# Nanobody mutations against a thioredoxin-like protein

The target is a thioredoxin-like protein from Gymnophiona.

Target sequence: MVVREITSEEMFHQVLMMSYGTPVIAIFKASWCGACNSIIPYFHDLSNQFNGFLFLEIDVNKVQVLFDSFGIGLYPTFILFKGGYKRSEFNGADPSRLQAEIENLNNY

Starting nanobody, numbered sequentially along the chain: EVQLVESGGGLVQAGGSLRLSCAASGSISGFIFMGWYRQAPGKQRVVVASISGSGSTTYSNSVKGRFTISRDNAKNTVYLQMNSLKPEDTAVYYCWLIDPDYNVYWGQGTQVTVSS

Structure prediction before any mutation:
Amino acid sequence: MVVREITSEEMFHQVLMMSYGTPVIAIFKASWCGACNSIIPYFHDLSNQFNGFLFLEIDVNKVQVLFDSFGIGLYPTFILFKGGYKRSEFNGADPSRLQAEIENLNNY
Amino acid sequence: EVQLVESGGGLVQAGGSLRLSCAASGSISGFIFMGWYRQAPGKQRVVVASISGSGSTTYSNSVKGRFTISRDNAKNTVYLQMNSLKPEDTAVYYCWLIDPDYNVYWGQGTQVTVSS
Repeated sequence: MVVREITSEEMFHQVLMMSYGTPVIAIFKASWCGACNSIIPYFHDLSNQFNGFLFLEIDVNKVQVLFDSFGIGLYPTFILFKGGYKRSEFNGADPSRLQAEIENLNNY
Repeated sequence: EVQLVESGGGLVQAGGSLRLSCAASGSISGFIFMGWYRQAPGKQRVVVASISGSGSTTYSNSVKGRFTISRDNAKNTVYLQMNSLKPEDTAVYYCWLIDPDYNVYWGQGTQVTVSS
């Protein structure tokens, strides 16, 4: 599965609508963030392992309005959606937690 | 829990008009985005029109000038006025809503059939 870059707030809203039953995991990141850069390769690897999930990258330098909307002040922050609901939100570059949260999304 | 109920679909001759309604009920605190999409048999979903909580509207190119989205905030209801209908507008029309917490809700759909 290819990670999709979100380039506007409108695109994000439409992706959420189109996801319907597809689990969605979004990373809120910045290009200057060392912790983000350390986990992003693993985020991409997970997108290949979890083919039924929609993986999104959201960069503060490109779509700051979404960071404001979600109140994001820590990088990286991950937000997981399924069935139209936000199911999980957490921060930090923790590969084990990221994988566990993705696996738990199937329980919704 | 939020529920979306569409109404106003039906059979109409080409050139005619229909007005769809989508009422949101339940534990709703408002919306940041509502819209309509449609799905014809064997085809993918296509966004038709949307309206933000501030009232800004967008339309797909295929419906611009023919369809109008509007809302009644007091009733948490959005409308789609469909004029100059064409057979290619035949589809199941669904509404969706995104609330301030970014929960997404989808309606069950209403059939619109436009005969030539």

Every structure here is a prediction, and all statements about binding are inferred from those models without any measurement.

## CDR3 and neighboring CDR1

Round 1 makes Y102W in the nanobody's CDR3, and the result is inferior by the score to the starting design, our initial reference. The tyrosine rests against target F12, S69 and F70 and hydrogen-bonds to S69. Tryptophan is bulkier and lacks that hydroxyl, but the variant has no reliable pose to show whether either difference matters.

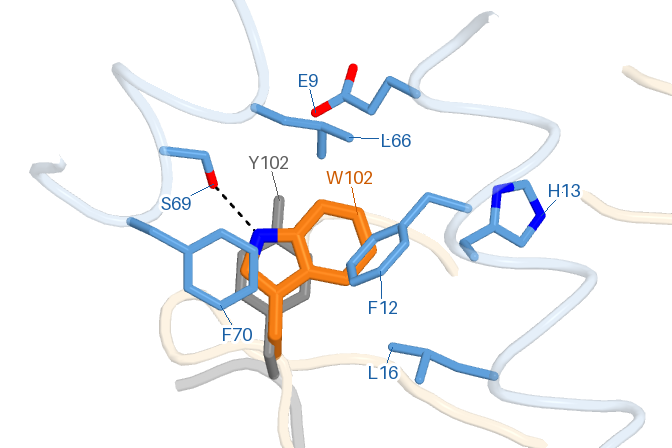
Y102W near target F12, S69 and F70, with the old side chain gray, the new one orange and target residues blue. Throughout, dashed lines are the polar contacts of just the one model drawn; the description keeps to bonds found in a majority of the models.

Round 2 combines I32V in CDR1 with N103K and Y105Q in CDR3, which is computed to be unfavorable. In the reference, I32 only grazes target H13, while N103 and Y105 both lie against target Y85. Disturbing that pair may be the cost, though the model is too uncertain to separate the mutations.

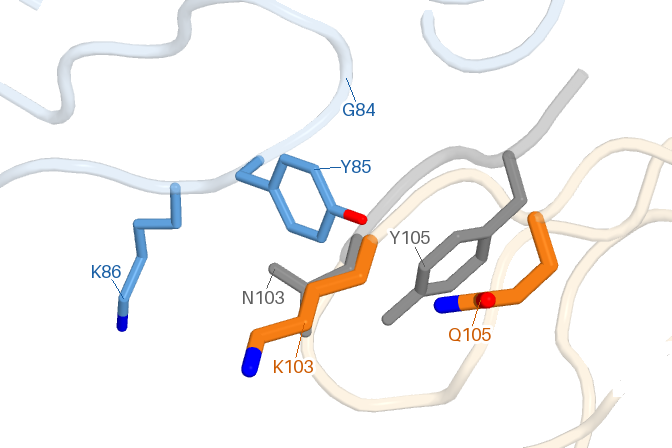
N103K and Y105Q beside target G84, Y85 and K86.

With Y102F in round 3, predicted affinity falls. Phenylalanine keeps the ring but drops the hydroxyl, a likely partner for target S69. That could matter here, although no dependable placement emerges to confirm it.

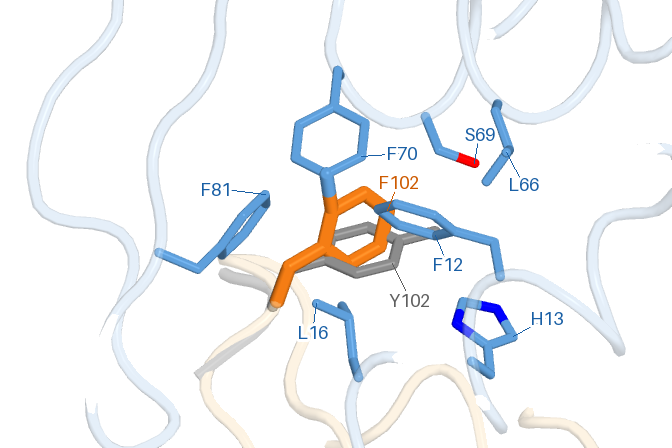
Y102F among target F12, L66, S69 and F70.

Round 4 brings I32Y, I98S and Y105S, together predicted to be harmful. The serines strip away bulk that covered target H13 (from CDR3's I98) and Y85 (from Y105), while position 32 grows beside H13. The docking is unresolved, and no single mutation can be blamed.

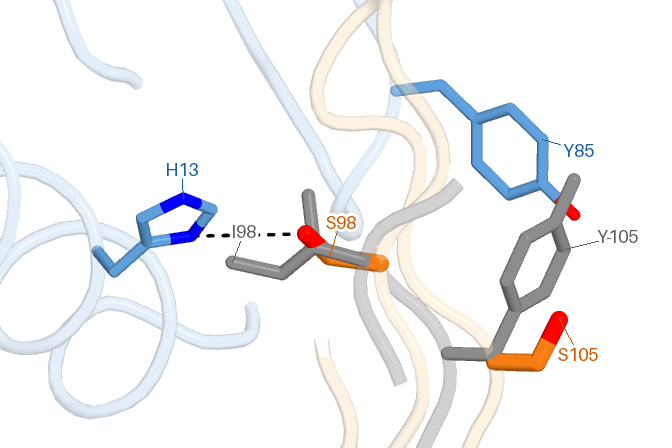
I98S and Y105S with target H13 and Y85.

Y102S, in round 5, is predicted to destabilize the complex, and the binding mode becomes unclear. Serine has a hydroxyl but is probably too short to replace a ring lying across target F12 and F70.

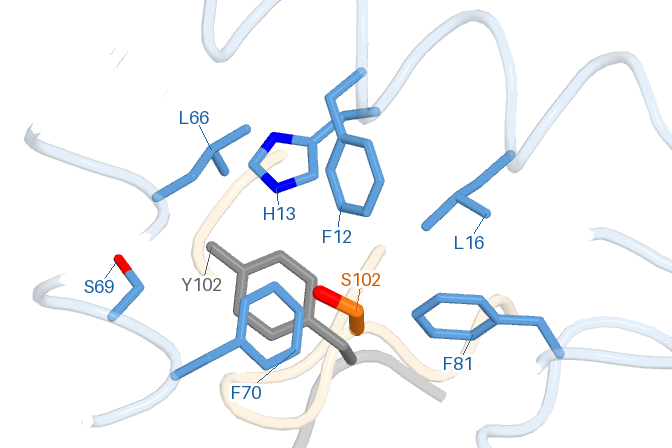
Y102S facing target F12, S69 and F70.

Round 6 tries I98F, which is inferior by the score. Isoleucine sits against target H13, and a rigid, larger ring may not fit the same space. Without a trustworthy model, crowding is only a guess.

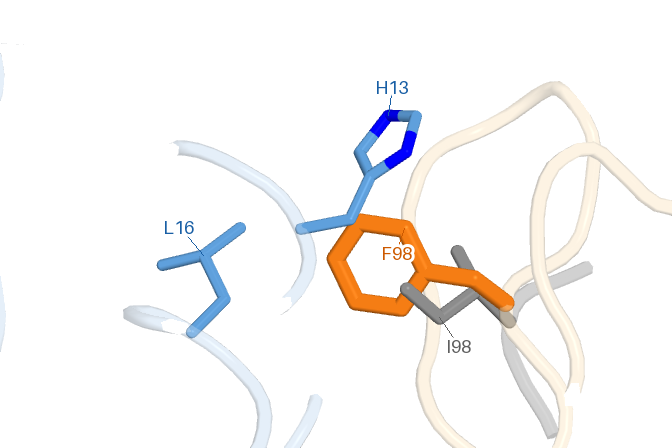
I98F next to target H13 and L16.

In round 7, Y105G lowers predicted affinity. Glycine removes the ring that leans on target Y85 and makes the backbone more flexible, either of which might explain why the complex is no longer well defined.

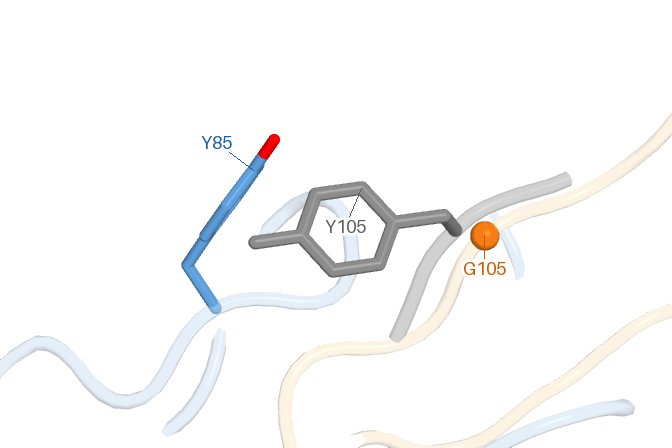
Y105G opposite target Y85.

Round 8 tests Y105S alone, and it is computed to be unfavorable. Serine is less flexible than glycine yet also gives an uncertain pose, suggesting that the starting design relies on the ring's contact with target Y85.

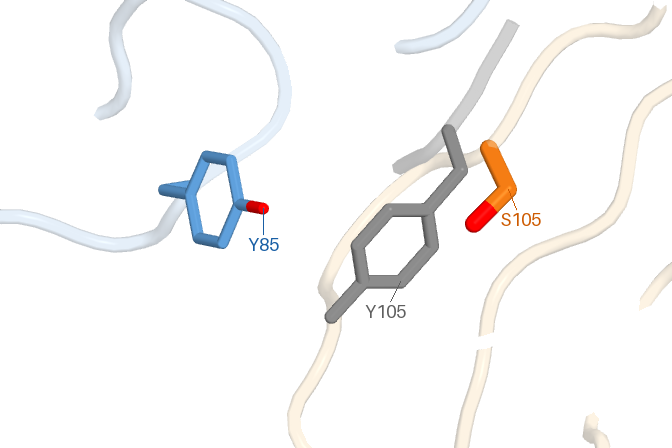
Y105S and target Y85.

Round 9 introduces F33R in CDR1, and predicted affinity rises sharply. Phenylalanine simply pressed against target H13, whereas arginine hydrogen-bonds to it. Its positive charge plausibly also suits this end of the target helix, which carries the acidic E9 and E10. The F33R design becomes the reference.

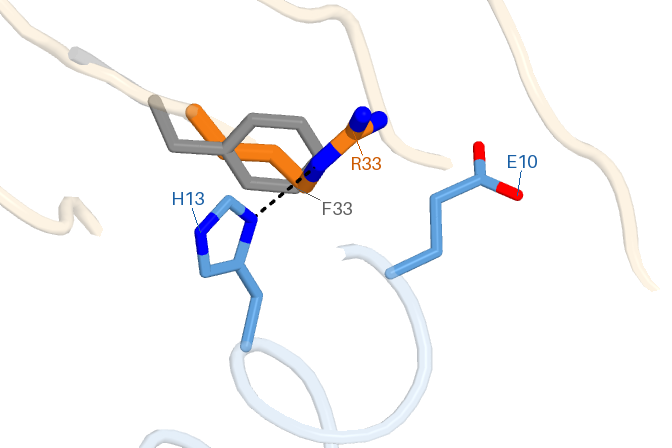
F33R alongside target E10 and H13.

Round 10 changes CDR3 with Y102H, N103S and V104G, a set predicted to be very harmful. In the reference, Y102 covers target F12, H13, S69 and F70, and N103 meets Y85. V104 touches target L16 and G84 and forms a backbone hydrogen bond with G84. All three side chains shrink, so lost packing is a reasonable suspect, but the variant cannot be placed with confidence.

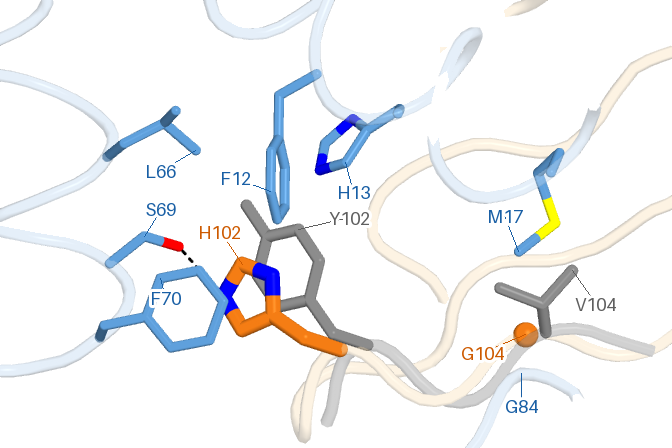
Y102H and V104G with target F12, H13, F70 and G84.

## CDR2 and the other loops

Round 11 makes R33H, S56D in CDR2, and Y102I, and the variant is far inferior by the score, with no credible pose. It gives up both the arginine that bonds to target H13 and the ring over target F12 and F70. S56 had no consistent contact, though an aspartate there might be repelled by target E10. These effects cannot be disentangled.

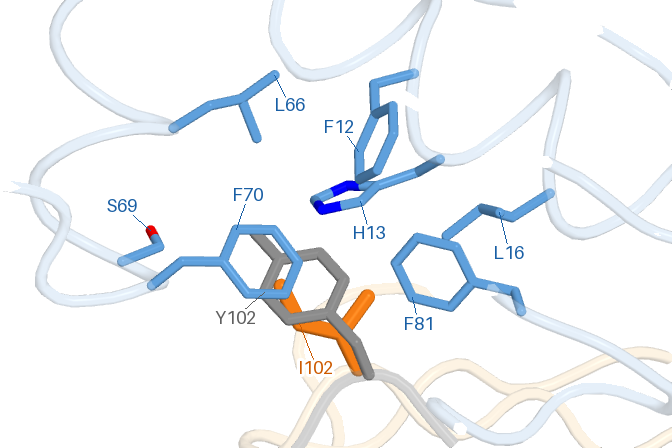
Y102I near target F12, H13, S69 and F70.

Round 12's I32L, S56F and T58V are together computed to be unfavorable. L32 brushes target H13 much as isoleucine did. F56 now reaches target E10, while V58 loses threonine's faint contact with it. Elsewhere, Y102 picks up target L66 and a hydrogen bond to S69. These apparent gains do not explain the outcome.

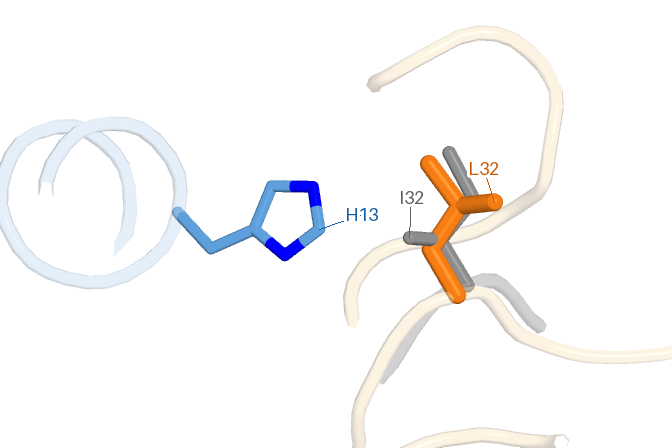
I32L beside target H13.

In round 13, I32Q, T58P and N103Q are predicted to stabilize the complex. Q32 lightly touches target E9, H13 and S69, polar surroundings that may suit an amide. P58 packs against target E10, which threonine only skimmed, and Q103 retains the contact with target Y85. R33 also settles against E10, and Y102 bonds to S69. The credit belongs to the set, and all three mutations join the reference.

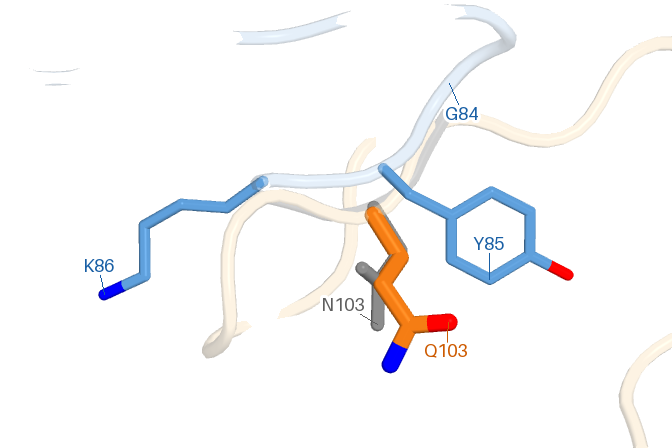
N103Q with target G84, Y85 and K86.

## CDR3 and the framework face

Round 14 applies P100K, Y102W and Y105L, all in CDR3, and the combination is superior by the score. W102 gives up the hydrogen bond to target S69 but spreads over F12, H13, L16, S69 and F70, a largely hydrophobic patch suited to a broad ring. Positions 100 and 105 make no lasting contact before or after, so Y105 had already left target Y85.

The wider coverage is a tempting explanation, but Y102W alone was computed to be unfavorable in round 1. Any benefit presumably depends on the earlier or accompanying mutations. All three are carried into the new reference.

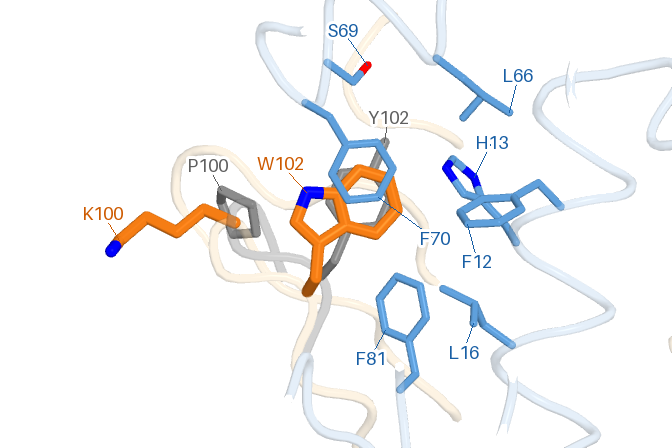
Y102W and P100K, with target F12, H13, L16, S69 and F70.

Round 15 makes W96F at the base of CDR3, and predicted affinity drops steeply. Phenylalanine still contacts target M17, but framework residues Y37 and R45 both lose their hydrogen bonds to target Y20. The larger tryptophan may hold this face of the nanobody at the spacing those bonds need.

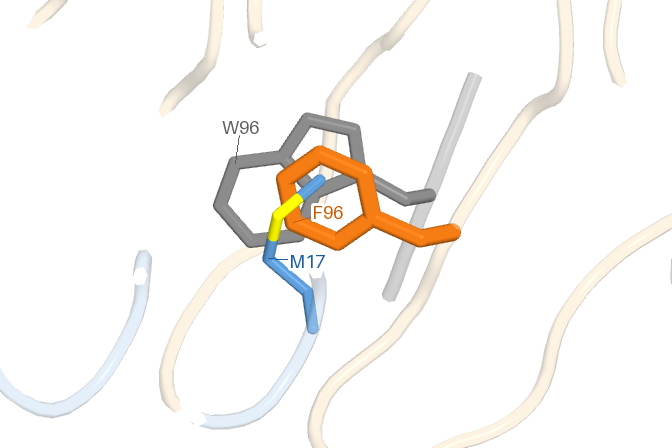
W96F against target M17.

Round 16 combines P58Y, I98K and W102F, which is computed to be strongly unfavorable. It replaces the proline on target E10, puts a charge where isoleucine covered target H13, and shrinks the ring over target F12, L16 and F70. Any of these could contribute, and the pose is too doubtful to say which.

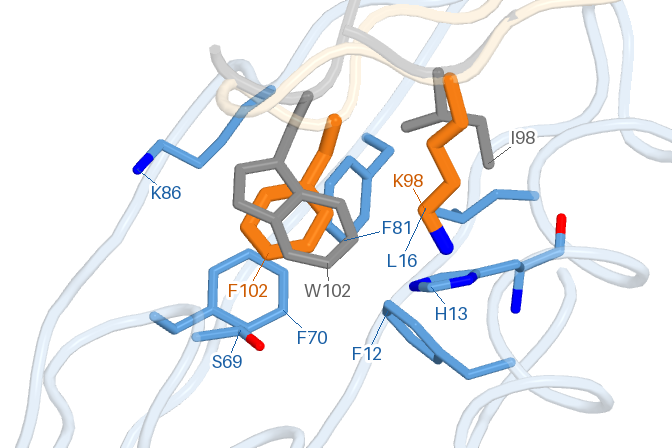
W102F and I98K overlaid on the reference pose, near target F12, H13, L16 and F70.

W102V, in round 17, is predicted to destabilize the complex greatly. Of the patch tryptophan covered, valine reaches only target F70. Q32 gains a hydrogen bond to target H13, but Y37 and R45 lose theirs to target Y20, and Q103 loses its bond to target Y85. This single mutation suggests that the large ring helps seat the whole interface.

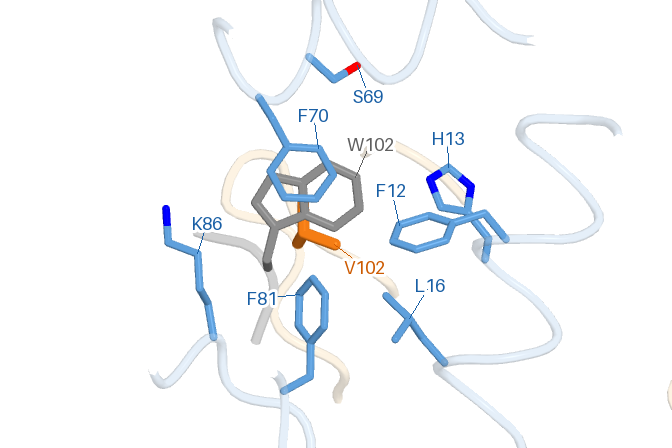
W102V among target F12, H13, L16 and F70.

Round 18 makes W102M, Q103V and V104F, a combination far inferior by the score. Methionine lacks the flat face that covered target F12 and F70, and valine cannot reproduce Q103's side-chain hydrogen bond to target Y85. F104 may crowd the backbone pairing with target G84. These remain possibilities, since no convincing complex is modelled.

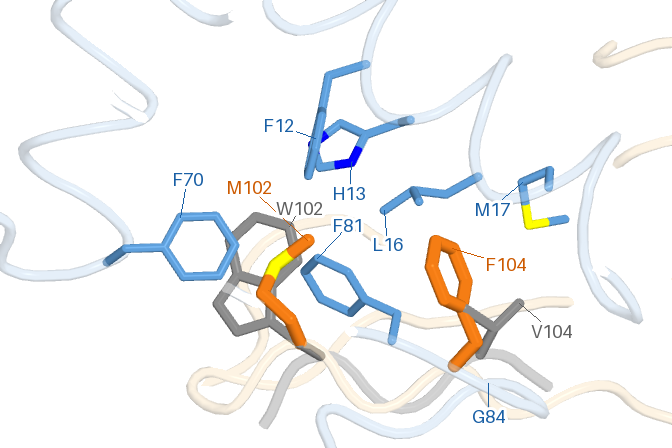
W102M and V104F near target F12, L16, F70 and G84.

## What the target wants

The best design is the round 14 reference, which is far superior to the start by the score and has a confidently predicted interface. It carries I32Q, F33R, T58P, P100K, Y102W, N103Q and Y105L.

Final sequence: EVQLVESGGGLVQAGGSLRLSCAASGSISGFQRMGWYRQAPGKQRVVVASISGSGSTPYSNSVKGRFTISRDNAKNTVYLQMNSLKPEDTAVYYCWLIDKDWQVLWGQGTQVTVSS

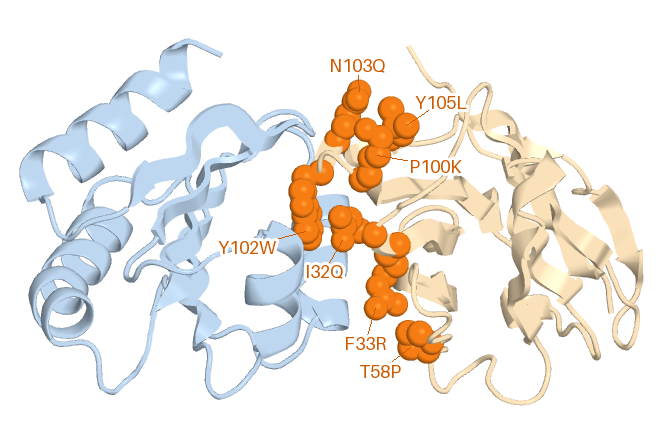
The final complex, with the target pale blue, the nanobody pale orange and side chains that differ from the start as orange spheres.

The predictions favor arginine at nanobody position 33, the one improvement isolated by a single mutation. In the final model it forms a salt bridge with target E9, hydrogen-bonds to H13 and lies against E10, which the nanobody's P58 also contacts.

They also favor a large aromatic at 102 over target F12, L16 and F70: tyrosine in the starting context, tryptophan in the final one. Around target M17, they favor keeping W96, which is joined by the nanobody's Y37 and W106, with Y37 and R45 bonding to target Y20. The best design also keeps the aliphatic I98 on target H13, a compact V104 paired with the backbone of target G84, and an amide at 103 for target Y85.

By these models, the things to avoid are small side chains at 102, phenylalanine at 96 or 98, and trimming Y105 while it still rests on target Y85. Extra contacts alone do not guarantee higher predicted affinity, and a mutation that scores poorly in one background can still belong to a superior design in another.